# Interface swaps in a nanobody against an ATP synthase delta/epsilon domain

The starting design is a nanobody (VHH) of 119 residues, modelled against an ATP synthase F1 complex delta/epsilon subunit N-terminal domain-containing protein from the Microgenomates group. All structures and outcomes here come from computation, not from experiment.

Target sequence: MNMTDELLTVEISSPDKQIWHGTAESVSSENSAGVFDILPFHANFITIIEDKPIKIKTLDKTEEFKFANSILYVSLNKVLIYTL

Starting nanobody: QVQLQESGGGLVQSGGSLRLSCAASRNISSFFVMGWYRQAPGNQRELVASILFDGRTEYVDSVKGRFTISRDIAENTVYLQMNSLNPEDTAVYYCKGTIIAGGRAYDYWGKGTQVTVSS

Predicted complex (target, then binder):
Amino acid sequence: MNMTDELLTVEISSPDKQIWHGTAESVSSENSAGVFDILPFHANFITIIEDKPIKIKTLDKTEEFKFANSILYVSLNKVLIYTL
Amino acid sequence: QVQLQESGGGLVQSGGSLRLSCAASRNISSFFVMGWYRQAPGNQRELVASILFDGRTEYVDSVKGRFTISRDIAENTVYLQMNSLNPEDTAVYYCKGTIIAGGRAYDYWGKGTQVTVSS
Repeated sequence: MNMTDELLTVEISSPDKQIWHGTAESVSSENSAGVFDILPFHANFITIIEDKPIKIKTLDKTEEFKFANSILYVSLNKVLIYTL
Repeated sequence: QVQLQESGGGLVQSGGSLRLSCAASRNISSFFVMGWYRQAPGNQRELVASILFDGRTEYVDSVKGRFTISRDIAENTVYLQMNSLNPEDTAVYYCKGTIIAGGRAYDYWGKGTQVTVSS
């Protein structure tokens, strides 16, 4: 199985625009319960991230974003980060 | 209190169609995501289809091309159009909705509606 079969599709959006889009090996951040990691084939998951780094590990590098408030939604190997 | 009420289930022959409805007691624009899940006897409840607040939809592979999730905001209703049904689609179908409020996600489930597909 090659690496592309195990990648997440990730989108970061606000109401007005798409901020970032790509594929990733993992997405990591922190909610009120603590740090978490999203890997491919993760179960459905919704959480809120408040003023914590969101790290997106791509094949080439790690991207980092930080927003005052965002919703992180995981479904069907896709991660949507919707900033409020 | 948020209530979800499914309807439209029943007995149908293989190859047939059914449309499920999920009526919400609140404006469905307030849901971050709504979706349909199903559970066959002896199995775990599984996602079938979902529709996000912005209207984009997702489907599991086994129903792609046969099922369509949609919503009518004015009627506060989410639909699941099920075409080309086969016996493997036999299950109780549940509506789910998630509201984000006060920094938390709240899930609501309907009571389910039985779909039975005869060969």

Residues are numbered sequentially along each chain, not by an antibody scheme. The nanobody sits mostly on the target's strands. In CDR1, Phe32 rests on target Ile71 and Tyr73, and Val33 also meets Tyr73. In CDR2, Leu52 lies against target Tyr73 and Phe53 against Tyr82, while Arg56 and Glu58 form salt bridges with target Glu11 and Lys78. In CDR3, Thr98 and Ala105 contact target Ile46, and Ile100 covers Ile48 and Ile71. Framework Leu47 reaches Leu76 in a target loop.

Each step makes its swaps in the incumbent, the best design so far, and is compared with it.

## Step 1: F32V + A105L

F32V + A105L is predicted to destabilize the complex severely. In the incumbent, Phe32 lies on target Ile71 and Tyr73, and Ala105 on target Ile46. The variant has no reliable pose. Valine may be too short to replace the ring, or leucine too long for the alanine's space.

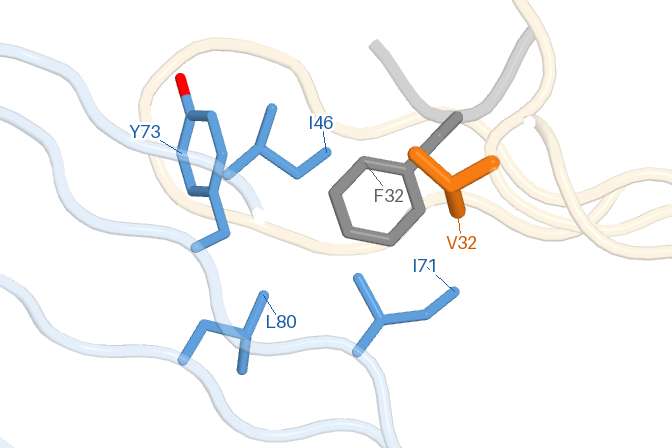
F32V near target Ile46, Ile71, Tyr73 and Leu80, with the old side chain gray, the new one orange and target residues blue. Only one of the repeated predictions is pictured each time, with dashes for its possible hydrogen bonds; some don't hold up in repeat predictions, and the text doesn't count them.

## Step 2: F53A + T98R

With F53A + T98R, predicted affinity decreases sharply, and the nanobody cannot be placed with confidence. Alanine removes the ring that meets target Tyr82, and arginine puts a long, charged chain where threonine contacts the nonpolar target Ile46. Either could be responsible.

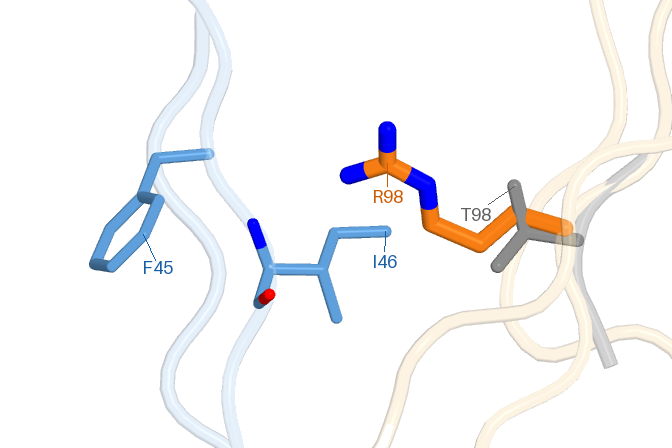
T98R near target Phe45 and Ile46, with the variant laid onto the earlier design's pose.

## Step 3: R56F + Y59R

The pair R56F + Y59R is computed to be unfavorable. The salt bridge from Arg56 to target Glu11 disappears, and Phe56 only grazes target Lys78. Position 59 remains at the fringe of target Leu76. Although Phe32 picks up target Tyr82, this apparently does not make up for the lost charge pair.

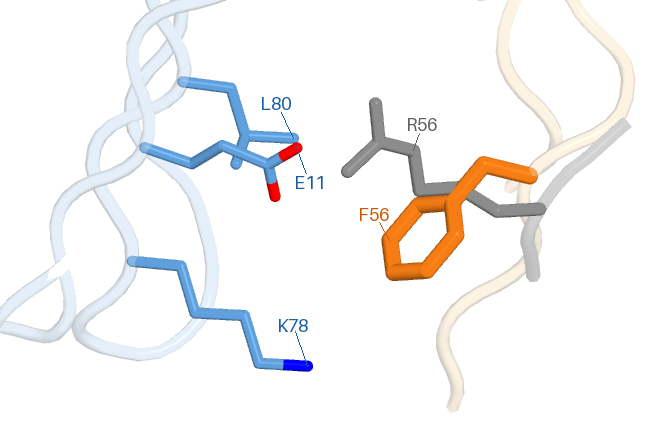
R56F with target Glu11, Lys78 and Leu80.

## Step 4: L52I + R104A

Predicted affinity decreases with L52I + R104A. Ile52 leans on target Tyr73 as leucine does, and position 104 in CDR3 only brushes target Ile48 before and after. The contacts do not explain the loss, though isoleucine's branch near the backbone might alter the fit.

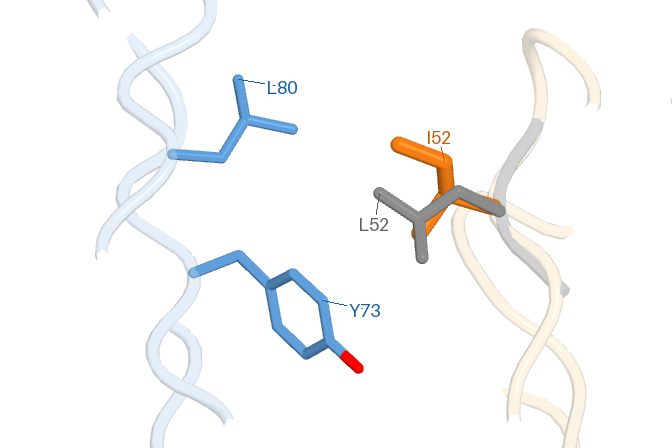
L52I beside target Tyr73 and Leu80.

## Step 5: Y59W + T98S

Y59W + T98S is predicted to stabilize the complex, and the variant becomes the incumbent. Trp59 is as peripheral to target Leu76 as tyrosine was, and Ser98, one methyl group smaller than threonine, nearly lets go of target Ile46. The gains appear elsewhere: Glu58 forms a hydrogen bond to target Tyr73, and Ile100 now reaches Ile46. The neighbors may be settling into a better fit, but neither swap can be credited alone.

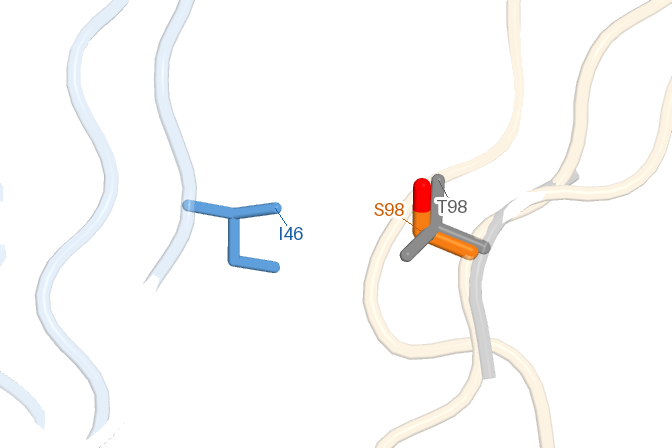
T98S next to target Ile46.

## Step 6: F53I + R104Q

F53I + R104Q is computed to be strongly unfavorable. Where Phe53 rests on target Tyr82, Ile53 finds no consistent partner, and Ile100 also loses target Ile71. Gln104 stays marginal to target Ile48. The contacts point toward position 53, where a branched aliphatic chain seems a poor substitute for a broad aromatic face.

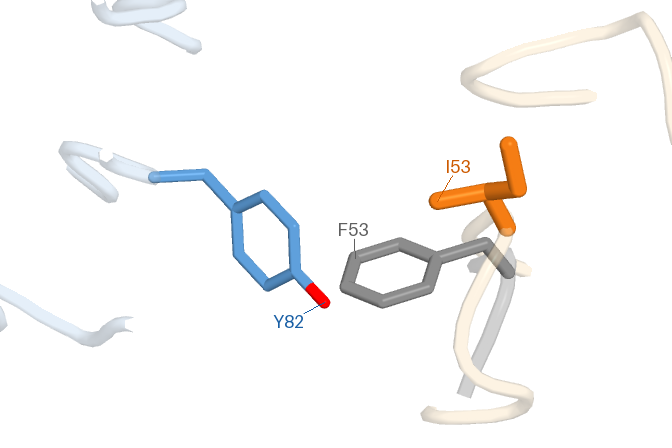
F53I and target Tyr82.

## Step 7: F53H + R56W

A large decrease in predicted affinity follows F53H + R56W. Histidine keeps a ring at position 53, but this smaller, more polar one hardly reaches target Tyr82. Trp56 gives up the salt bridge to target Glu11 for a glancing contact with Lys78. Two interactions weaken together, so their shares of the loss are unknown.

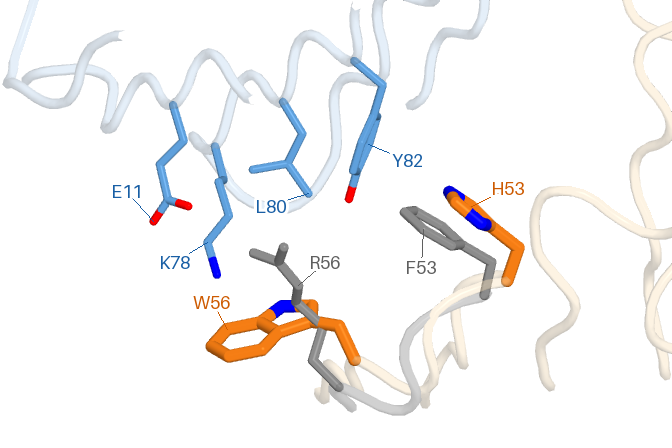
R56W and F53H with target Glu11, Lys78, Leu80 and Tyr82.

## Step 8: F32M + I100S

F32M + I100S is predicted to destabilize the complex greatly, leaving no dependable pose. In the incumbent, Phe32 covers target Ile46, Ile71 and Tyr73, and Ile100 covers Ile46, Ile48 and Ile71. A flexible methionine and a small, polar serine probably leave this shared hydrophobic patch poorly buried.

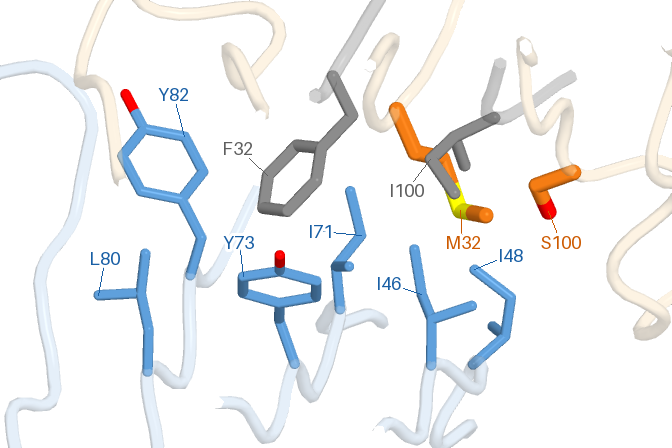
F32M and I100S over target Ile46, Ile48, Ile71 and Tyr73.

## Step 9: L52E + S98L

For L52E + S98L, predicted affinity decreases steeply, and the model settles on no clear placement. Glutamate brings a charge to where leucine lies on target Tyr73, which is likely costly if it is shielded from water. Leu98 adds bulk where serine only skims target Ile46, and may crowd its neighbors.

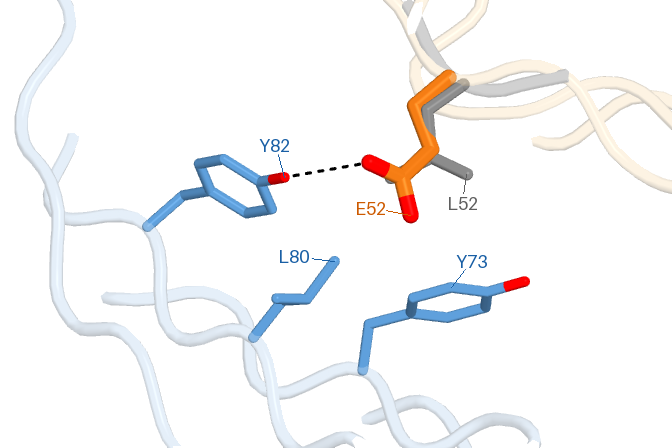
L52E near target Tyr73, Leu80 and Tyr82.

## Step 10: E58D + R104G

E58D + R104G is computed to be favorable, and both swaps carry forward. In the design from step 5, Glu58 makes hydrogen bonds to target Tyr73 and Ser75. The shorter Asp58 instead lies against target Leu76 and forms a salt bridge with Lys78, suggesting that it holds the negative charge in a better place. Gly104 is still at the edge of target Ile48, though it could contribute through loop flexibility.

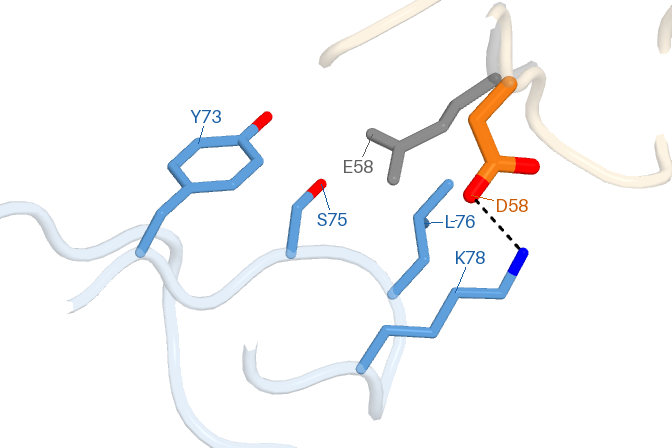
E58D among target Tyr73, Ser75, Leu76 and Lys78.

## Step 11: R56Y + D58M

The combination R56Y + D58M is computed to be highly unfavorable. Both salt bridges, to target Glu11 and Lys78, are lost. Packing actually spreads: Tyr56 meets target Leu80, Met58 meets Ser75, Leu76 and Lys78, and the binder's Phe32 and Leu52 both reach target Tyr82. Extra nonpolar contact evidently cannot stand in for charge pairing on this part of the target.

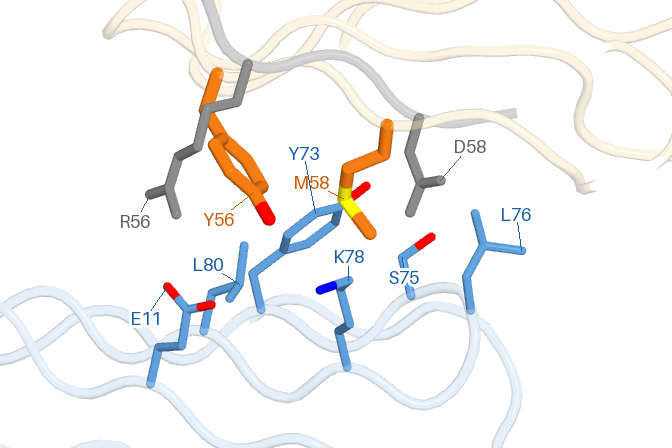
D58M and R56Y with target Glu11, Ser75, Leu76, Lys78 and Leu80.

## Step 12: F32Y + G104V

Predicted affinity decreases markedly with F32Y + G104V. Tyr32 keeps the phenylalanine's partners, target Ile46, Ile71 and Tyr73, and Val104 remains marginal to target Ile48, so the contacts offer no explanation. The new hydroxyl may sit badly in nonpolar surroundings, or valine may restrict the CDR3 backbone.

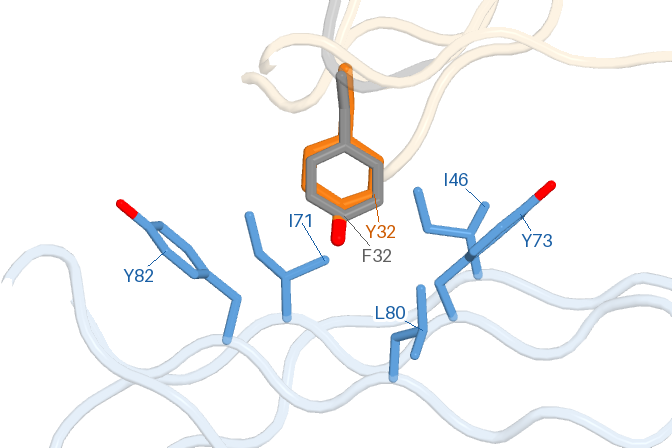
F32Y against target Ile46, Ile71 and Tyr73.

## Step 13: I100V + G104R

I100V + G104R leaves predicted affinity essentially unchanged, and the incumbent stays. Val100 holds target Ile48 and Ile71 but no longer reaches Ile46. The restored Arg104 only brushes Ile48, as glycine does. Both swaps may be nearly neutral, or their effects may cancel.

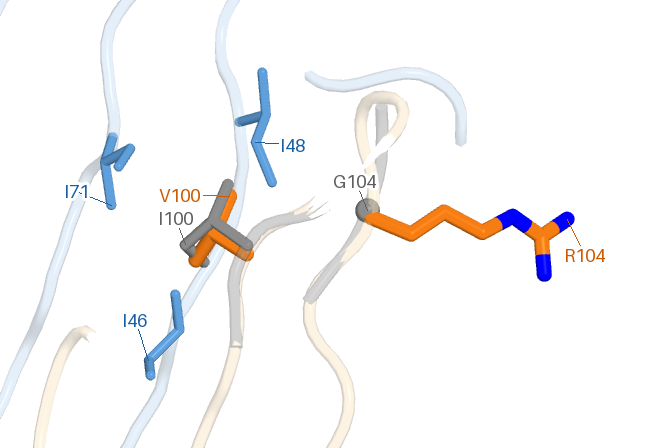
I100V and G104R with target Ile46, Ile48 and Ile71.

## Step 14: R56K + G104A

R56K + G104A is predicted to destabilize the complex substantially. Lys56 keeps the positive charge but loses the salt bridge to target Glu11 and has no lasting contact. Ala104 stays peripheral to target Ile48, while Phe32 gains target Tyr82 and Ile100 loses Ile46. Arginine's reach and forked guanidinium group may be what the bridge requires, although the alanine could share the cost.

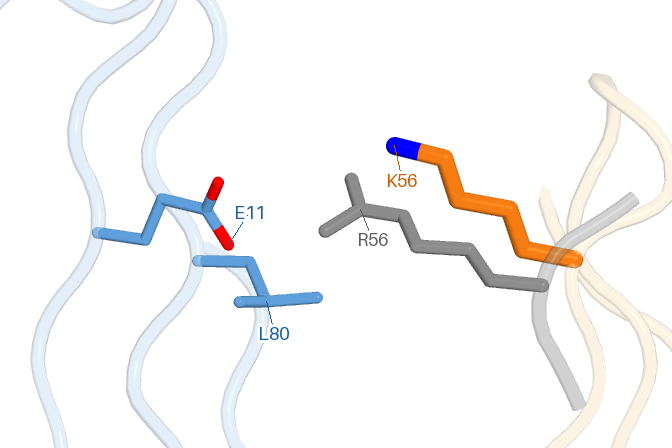
R56K near target Glu11 and Leu80.

## Step 15: I100V + A105V

Predicted affinity increases with I100V + A105V, giving a new incumbent. Val100 again keeps target Ile48 and Ile71 while releasing Ile46, which Phe32 also leaves. Val105 contacts Ile46 as alanine did, but with more nonpolar surface. Since I100V brings no net gain alongside G104R in step 13, Val105 plausibly helps here, perhaps by filling room beside the smaller Val100.

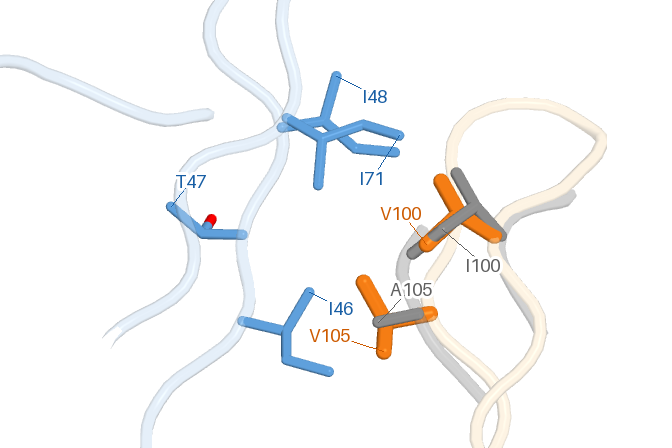
I100V and A105V over target Ile46, Thr47, Ile48 and Ile71.

## Step 16: D58R + W59Y

D58R + W59Y is computed to be very unfavorable, and no trustworthy pose emerges. Asp58 lies against target Leu76 and pairs with Lys78, so arginine would set like charges side by side. Position 59, at the fringe of Leu76, simply returns to its starting tyrosine. The charge reversal is therefore the likelier cause.

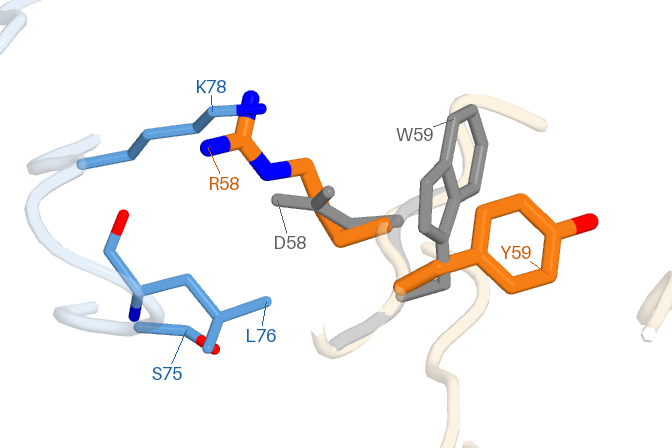
D58R and W59Y near target Ser75, Leu76 and Lys78, with the variant laid onto the earlier design's pose.

## Step 17: D58W + V105I

With D58W + V105I, predicted affinity decreases drastically, and the binding mode becomes uncertain. Tryptophan removes the acid that pairs with target Lys78 and adds a large ring beside Leu76. Isoleucine lengthens the side chain resting on target Ile46. Lost charge pairing or crowding at either site could account for the result.

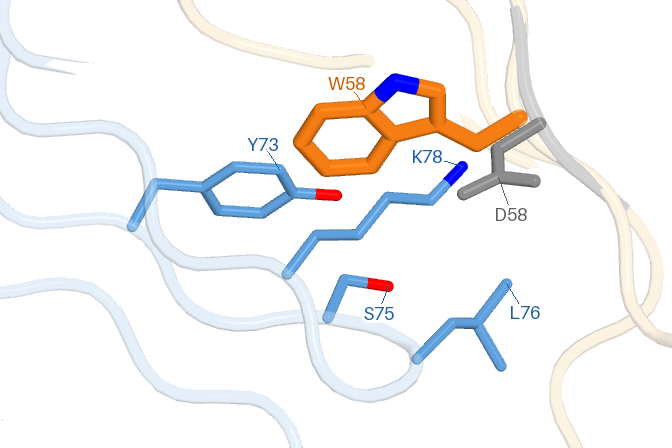
D58W near target Tyr73, Ser75, Leu76 and Lys78, with the variant laid onto the earlier design's pose.

## Step 18: D58Y + V100F

D58Y + V100F is predicted to destabilize the complex heavily, and the nanobody adopts a different pose. Tyr58 leaves target Leu76 and Lys78, forms hydrogen bonds to Glu50 and Asn69, and lies against Asn69 and Leu84. Phe100 leaves target Ile48 and spreads over Ile46, Ile71, Tyr73, Leu80 and Tyr82. These contacts belong to a less favorable arrangement, and the shift suggests that the original one cannot accommodate the two rings together.

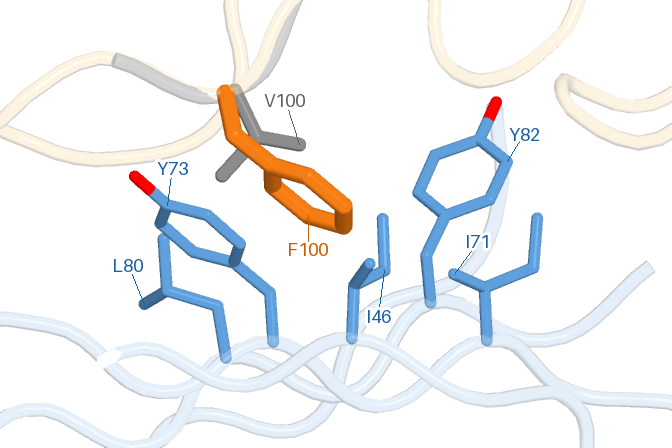
V100F with target Ile46, Ile71, Tyr73, Leu80 and Tyr82, with the old binder laid onto the new pose.

## The best design

The incumbent from step 15 is the best overall. It carries E58D + Y59W + T98S + I100V + R104G + A105V, and its predicted affinity is far higher than that of the starting design. Its interface is modelled with confidence and includes a hydrogen bond from framework Tyr37 to target Asn44.

Final nanobody: QVQLQESGGGLVQSGGSLRLSCAASRNISSFFVMGWYRQAPGNQRELVASILFDGRTDWVDSVKGRFTISRDIAENTVYLQMNSLNPEDTAVYYCKGSIVAGGGVYDYWGKGTQVTVSS

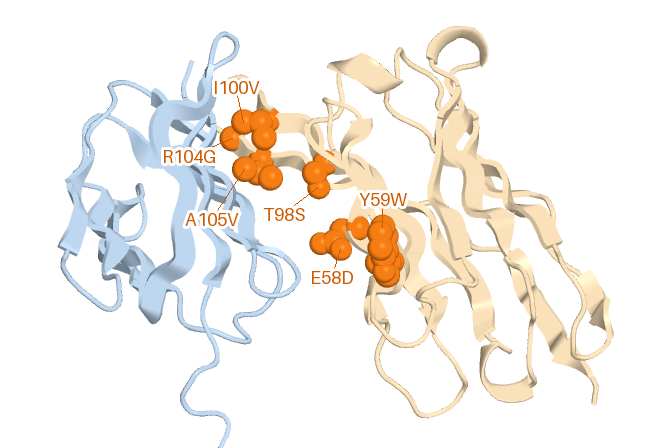
The whole final complex, with the target pale blue, the binder pale orange and the side chains that differ from the start as orange spheres.

## What this target wants from a binder

The predictions favor a close-fitting nonpolar cover for the target's strands. On the binder, that means Phe32 over target Ile71 and Tyr73, Val33 and Leu52 against Tyr73, and Phe53 on Tyr82, with Leu47 on the target's Leu76 loop. For the target's isoleucine patch, modest aliphatic side chains in CDR3 do best: valine or isoleucine at 100, valine at 105 with Val100, and a small residue such as serine at 98.

They also favor two charge pairs, binder Arg56 with target Glu11 and binder Asp58 with target Lys78. Every variant that replaces Arg56, even with lysine, or removes the acid at 58 is computed to bind less well. Binder positions 59 and 104 make little direct contact, and the case for tryptophan and glycine there is less certain.

The predictions argue against trading those charges for hydrophobic bulk, replacing either phenylalanine, putting charged or polar groups at 52 or 100, and placing long side chains at 98 or 105. Because every swap comes with a partner, these preferences are inferences from pairs, firmest where the same pattern recurs across several steps.